Scientist: A lone arginine stands among the isoleucines at this site on the Roadblock/LAMTOR2 domain-containing protein of a Thorarchaeota archaeon.

The target is: MSTVIGDEWKSLFENNPGFQAFAVCKDGVIIWQTTNWDLVNEAKELAQAPDAAAQSVQVNKVKYSRVASSQESYIGTSGGDEGHFLMTLVQGKTWLMALVAPESLPELAIIDLSRSAIRLIDKV

The starting 65-residue minibinder is: MITLEELKELFKKYDIKDEYLLDIIDEYGGERAKIAFKEFLKEGFKNTEEDYRVLLRYVNIYKNR

Colleague: That is the target's Arg115, on a helix beside several strands. The binder meets the site with its third and fourth helices. All structures and outcomes here are computed predictions, not measurements.

Scientist: The first step puts leucine in place of the binder's Phe37, which has no steady target contact, and methionine in place of Arg53, which rests on the target's Ile118. Is predicted binding lower or higher?

Colleague: Much higher, so this becomes the running best. Leu37 grazes the target's Ile111, and Met53 stays on Ile118. An uncharged chain may suit that greasy neighbour better, but either mutation could be responsible.

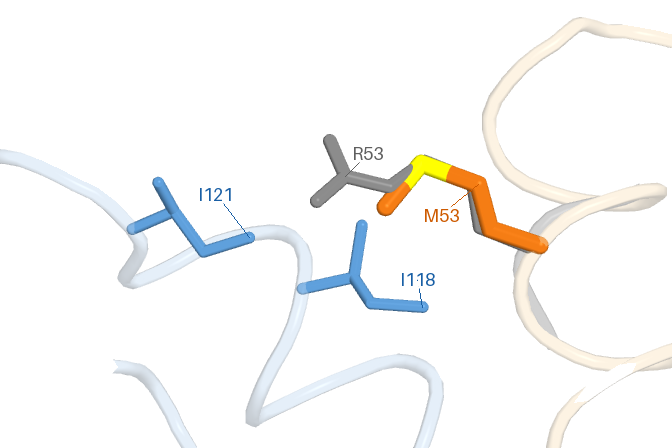
Methionine in place of Arg53 near Ile118 and Ile121, with the old side chain gray, the new one orange and target residues blue. Dashes in these pictures mark polar contacts in a single prediction; the discussion ignores those that don't recur across predictions.

Scientist: With valine in place of Ile35, which brushes the target's Leu105, and leucine in place of Tyr62, which brushes Ala68, Ile75 and Glu107, is the modelled complex more or less stable?

Colleague: Less stable, so neither is kept. Both smaller residues lack steady target contact, suggesting that even light touches may count.

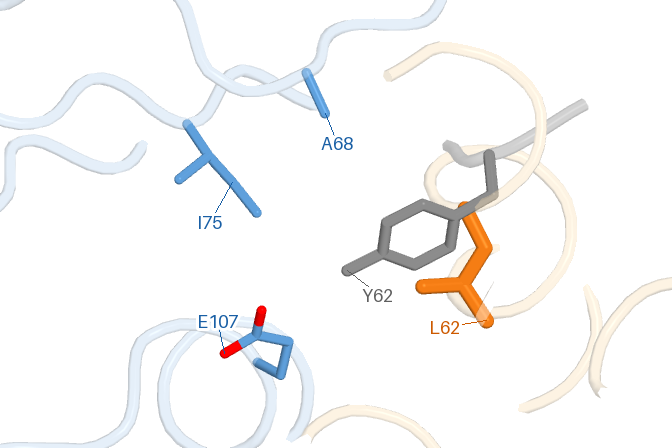
Leucine in place of Tyr62, near the target's Ala68, Ile75 and Glu107.

Scientist: Suppose we have tryptophan in place of Met53, on the target's Ile118, and glutamine in place of Arg57, which lies against Glu72 and hydrogen-bonds to Thr88 and the Leu89 backbone. Is this predicted to be a poorer binder?

Colleague: Yes, far poorer, with no reliable bound arrangement. Glutamine may fall short of arginine's partners, or tryptophan may crowd the helix.

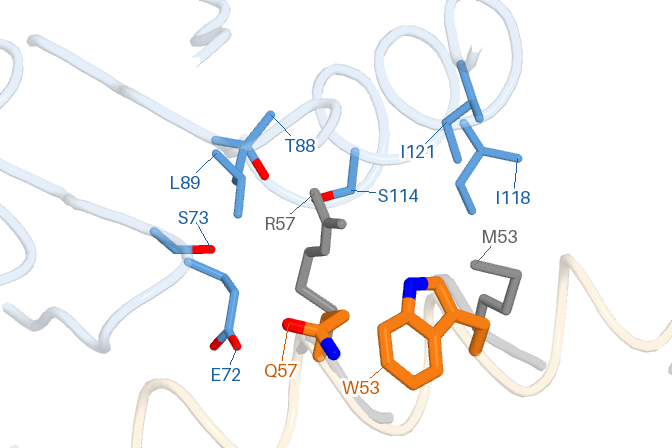
Glutamine in place of Arg57 and tryptophan in place of Met53, with the target's Glu72, Thr88, Leu89 and Ile118.

Scientist: Take tyrosine in place of Phe40, which sits on the target's Ile111 and Arg115, and glycine in place of the lightly touching Tyr62. Does predicted binding fall or rise?

Colleague: It falls sharply. Tyr40 keeps Ile111 but loses Arg115, Gly62 makes no steady contact, and the binder's Asn60 loses its hydrogen bond to the target's Glu72. The added hydroxyl may fit badly, and glycine may loosen the helix.

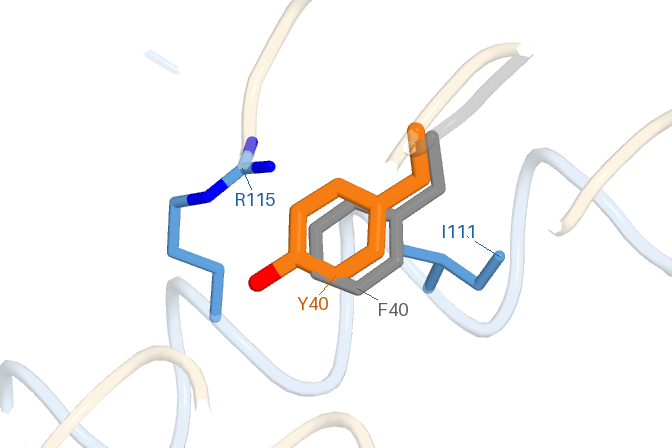
Tyrosine in place of Phe40, beside the target's Ile111 and Arg115.

Scientist: The binder's Arg32 lies on the target's Leu105 and Glu107, forming a salt bridge with the latter. With leucine in its place, is the computed complex more or less stable?

Colleague: Less stable. Leu32 touches both residues but makes no salt bridge, and the binder's Arg57 and Asn60 let go of the target's Glu72. Positive charge probably helps beside Glu107.

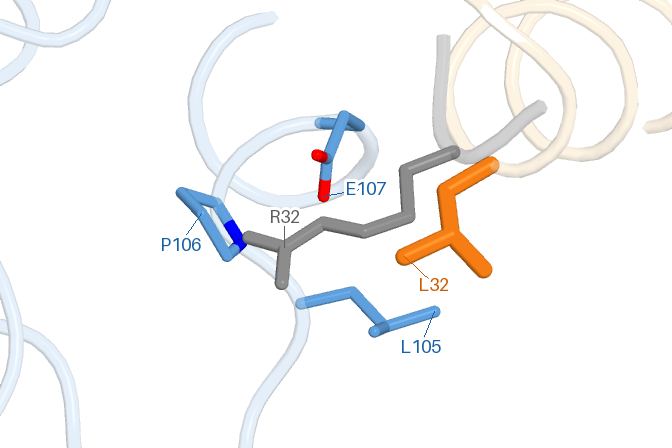
Leucine in place of Arg32, near the target's Leu105, Pro106 and Glu107.

Scientist: Suppose glutamine in place of Arg57, the partner of the target's Glu72, Thr88 and Leu89, comes with glutamate in place of Tyr62, at the fringe near Glu107. Do we expect a poorer binder?

Colleague: Yes, much poorer, and its position on the target is uncertain. Glutamine is common to both such results, which casts suspicion on it, though Glu62 could also repel Glu107.

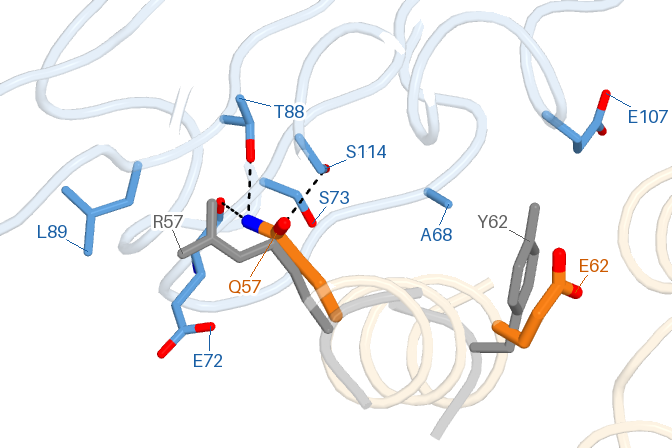
Glutamine in place of Arg57 and glutamate in place of Tyr62, with the target's Glu72, Thr88, Leu89 and Glu107.

Scientist: What about leucine in place of Ala36, which nestles against the target's Glu107 and Leu108, and isoleucine in place of Phe40, on Ile111 and Arg115? Is predicted binding lower or higher?

Colleague: Far lower, with no dependable model of the complex. Leucine may be too big where the helices approach closely, and isoleucine may not cover what the flat ring does.

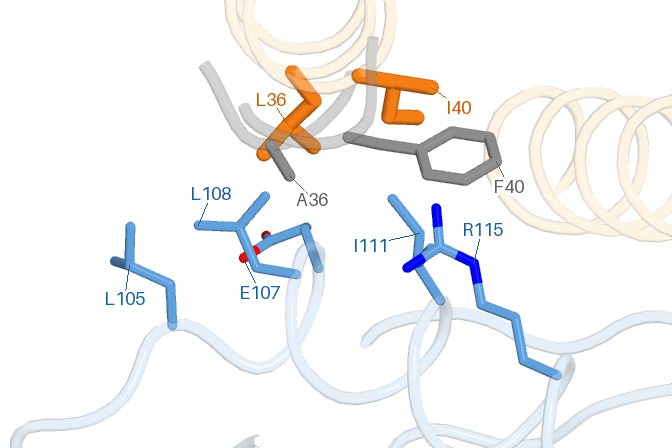
Leucine in place of Ala36 and isoleucine in place of Phe40, with the target's Glu107, Leu108, Ile111 and Arg115.

Scientist: This step has histidine in place of Arg32, the salt-bridge partner of the target's Glu107, and phenylalanine in place of Ile61, which touches Ala68, Ser73, Ile75 and Ile110. Is the modelled complex more or less stable?

Colleague: Less stable. His32 stays against Leu105 and Glu107 without the bridge, while Phe61 gains Ser69 and loses Ile110. Either the missing charge or the ring's shape could explain it.

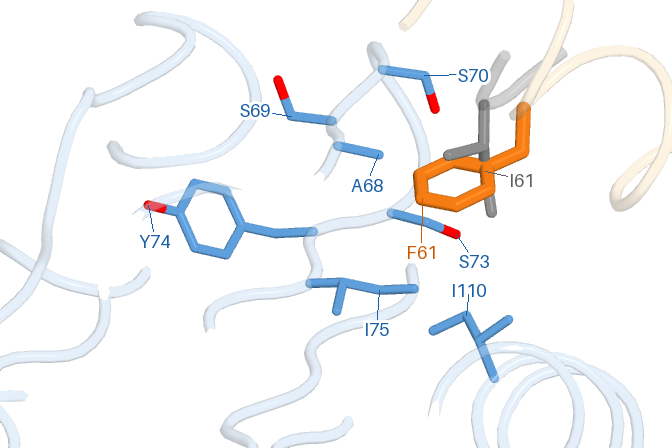
Phenylalanine in place of Ile61, among the target's Ala68, Ser69, Ser73, Ile75 and Ile110.

Scientist: Suppose we put phenylalanine back in place of Leu37, which grazes the target's Ile111, and histidine in place of Asn64, a loop residue skimming Ser69 and Ser70. Is the binder predicted to be poorer?

Colleague: Yes, by a wide margin. Phe37 has no steady contact, and His64 only skims Ser70. The binder's Phe40 leaves the target's Arg115, and its Glu43 comes close to the target's similarly charged Asp112. Leu37 may help seat its helix, though the histidine confounds that reading.

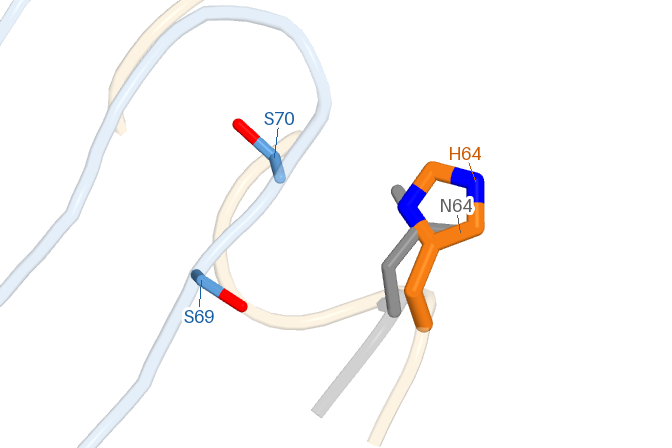
Histidine in place of Asn64, beside the target's Ser69 and Ser70.

Scientist: With only tyrosine in place of Arg57, which reaches the target's Glu72, Thr88 and Leu89, is predicted binding lower or higher?

Colleague: Much lower, and no convincing docking emerges. This isolates position 57. A rigid, neutral ring probably cannot reproduce the reach and hydrogen bonding of arginine's charged tip.

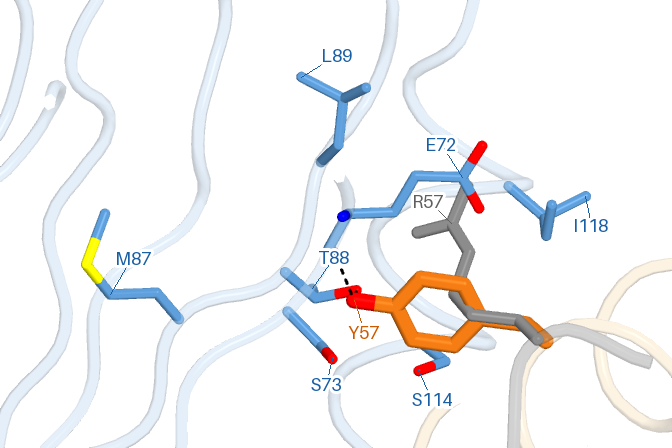
Tyrosine in place of Arg57, near the target's Glu72, Thr88 and Leu89.

Scientist: The binder's Tyr58 rests on the target's Ile110 and Ile111. With phenylalanine in its place, is the computed complex more or less stable?

Colleague: More stable, and this joins Leu37 and Met53 in the running best. Phe58 keeps both isoleucines and adds contact with Glu107. Without a hydroxyl to accommodate, the ring probably settles better on this nonpolar patch.

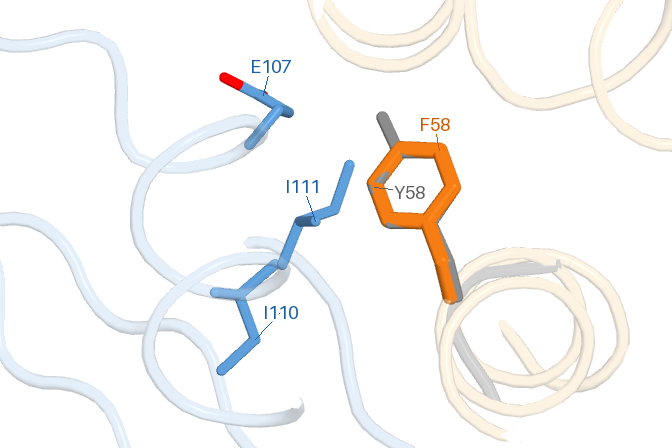
Phenylalanine in place of Tyr58, with the target's Glu107, Ile110 and Ile111.

Scientist: Suppose we have glutamate in place of Arg32, paired with the target's Glu107, and aspartate in place of Ile61, against Ala68, Ser73, Ile75 and Ile110. Do we expect a poorer binder?

Colleague: Yes, a far poorer one, without a trustworthy bound structure. Glu32 would face a like charge, and Asp61 would bring charge into largely nonpolar surroundings. Either could be enough.

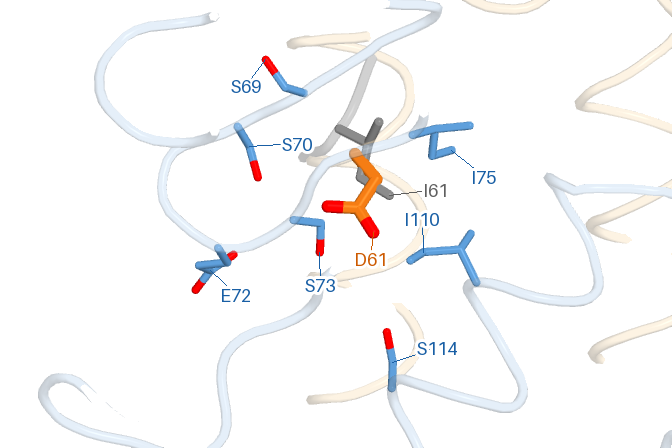
Aspartate in place of Ile61, laid onto the earlier design's pose, near the target's Ser73, Ile75 and Ile110.

Scientist: And histidine in place of Arg57, with its links to the target's Glu72, Thr88 and Leu89? Does predicted binding fall or rise?

Colleague: It falls steeply. His57 hydrogen-bonds to Thr88 and Ser114 but misses Glu72 and the Leu89 backbone, and the binder's Val54 comes off the target's Ile111. Hydrogen bonding alone seems insufficient without arginine's length and charge.

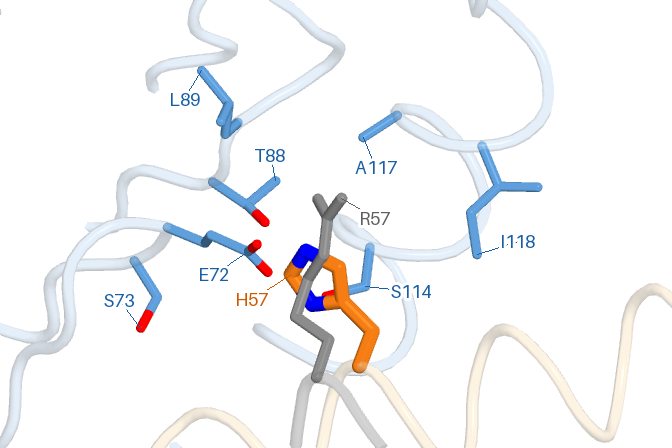
Histidine in place of Arg57, with the target's Glu72, Thr88, Leu89 and Ser114.

Scientist: Take tyrosine in place of Asp23, on the binder's second helix with no steady target contact, and leucine in place of Ile61, on the target's Ala68, Ser73, Ile75 and Ile110. Is the modelled complex more or less stable?

Colleague: More stable, so both enter the running best. Leu61 trades Ile75 for Ser69 while keeping the rest, and Tyr23 makes no steady contact. Leucine's shape and liking for helices may help, but an indirect effect of Tyr23 is also possible.

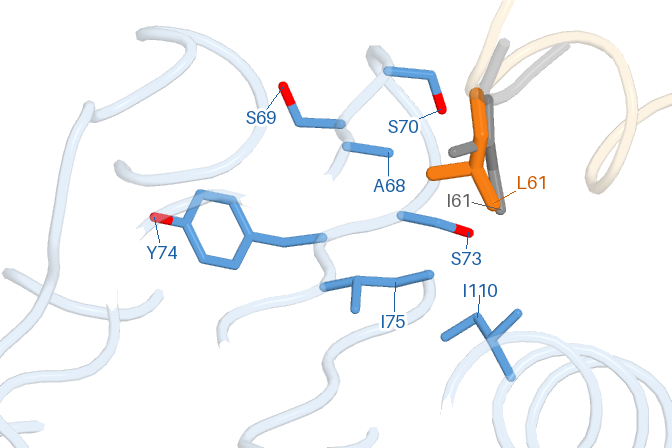
Leucine in place of Ile61, among the target's Ala68, Ser69, Ser73, Ile75 and Ile110.

Scientist: Suppose arginine is in place of Leu61, which now touches the target's Ala68, Ser69, Ser73 and Ile110. Is the binder predicted to be poorer?

Colleague: Yes, much poorer. Arg61 retains only Ser73 and Ile110. The binder's Glu50 gains salt bridges to the target's Arg115 and Arg119, but nonpolar contacts are lost elsewhere. A long, charged chain probably fits this spot badly and shifts the binder.

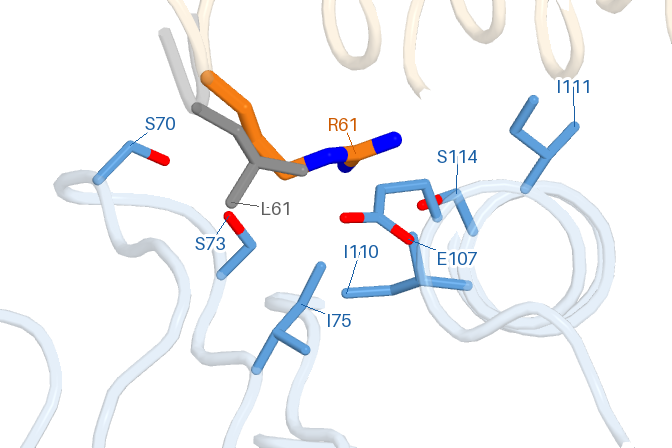
Arginine in place of Leu61, near the target's Ser73, Ile75 and Ile110.

Scientist: With alanine in place of Phe58, which covers the target's Glu107, Ile110 and Ile111, is predicted binding lower or higher?

Colleague: Lower. Ala58 reaches only Ile111. The binder's Tyr62 picks up contact with Glu107, but apparently cannot make up for the missing ring.

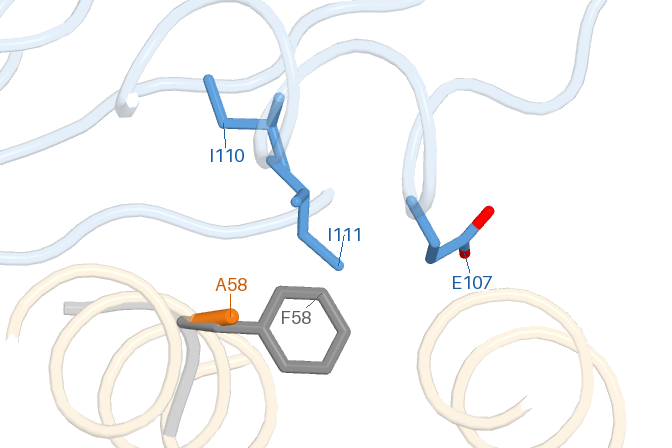
Alanine in place of Phe58, with the target's Glu107, Ile110 and Ile111.

Scientist: Consider lysine in place of Arg32, which touches the target's Leu105 and bridges to Glu107, and valine in place of Met53, on Ile118. Is the computed complex more or less stable?

Colleague: About equally stable, so the running best stands. Lys32 touches Leu105 and Glu107 without a salt bridge, and Val53 still meets Ile118. Positive charge may matter more than the bridge itself, unless the mutations offset each other.

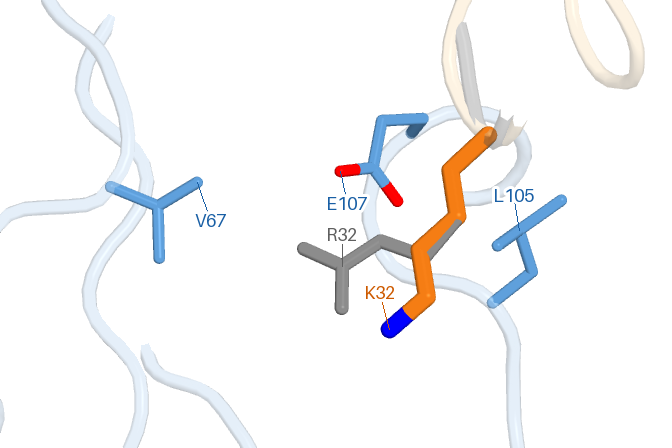
Lysine in place of Arg32, near the target's Val67, Leu105 and Glu107.

Scientist: Which design is best overall?

Colleague: The one carrying Tyr23, Leu37, Met53, Phe58 and Leu61. It is predicted to bind far better than the start, with a confidently modelled interface.

Its sequence is: MITLEELKELFKKYDIKDEYLLYIIDEYGGERAKIALKEFLKEGFKNTEEDYMVLLRFVNLYKNR

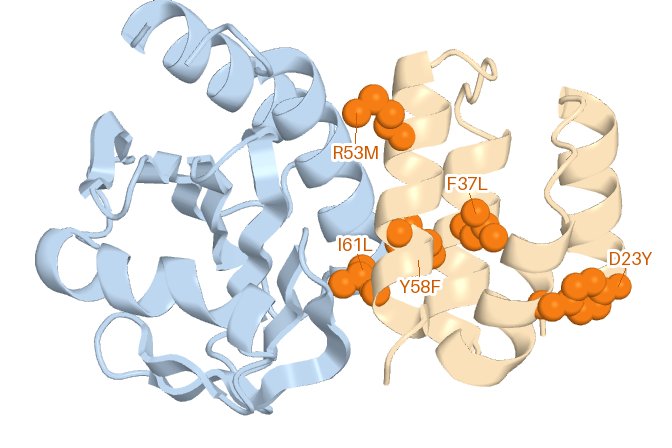
The whole final complex, with the target pale blue, the binder pale orange and side chains that differ from the start as orange spheres.

Scientist: So what does this target want from a binder?

Colleague: The predictions favor a nonpolar face over the target's Ile110, Ile111 and Ile118, built from the binder's Phe58, Val54 and Phe40, with a medium aliphatic residue such as leucine at 61. They favor arginine at 57, reaching Glu72 and the Leu89 backbone, and a positive residue at 32 beside Glu107. The binder's Asp51 pairs with the target's Arg115, though its contribution is untested.

From paired mutations, they more tentatively favor alanine at 36, leucine at 37, methionine or valine at 53 and tyrosine at 62. They argue against replacing Arg57, putting charge at 61, removing the positive charge at 32, and shrinking the ring at 58 or giving it a hydroxyl.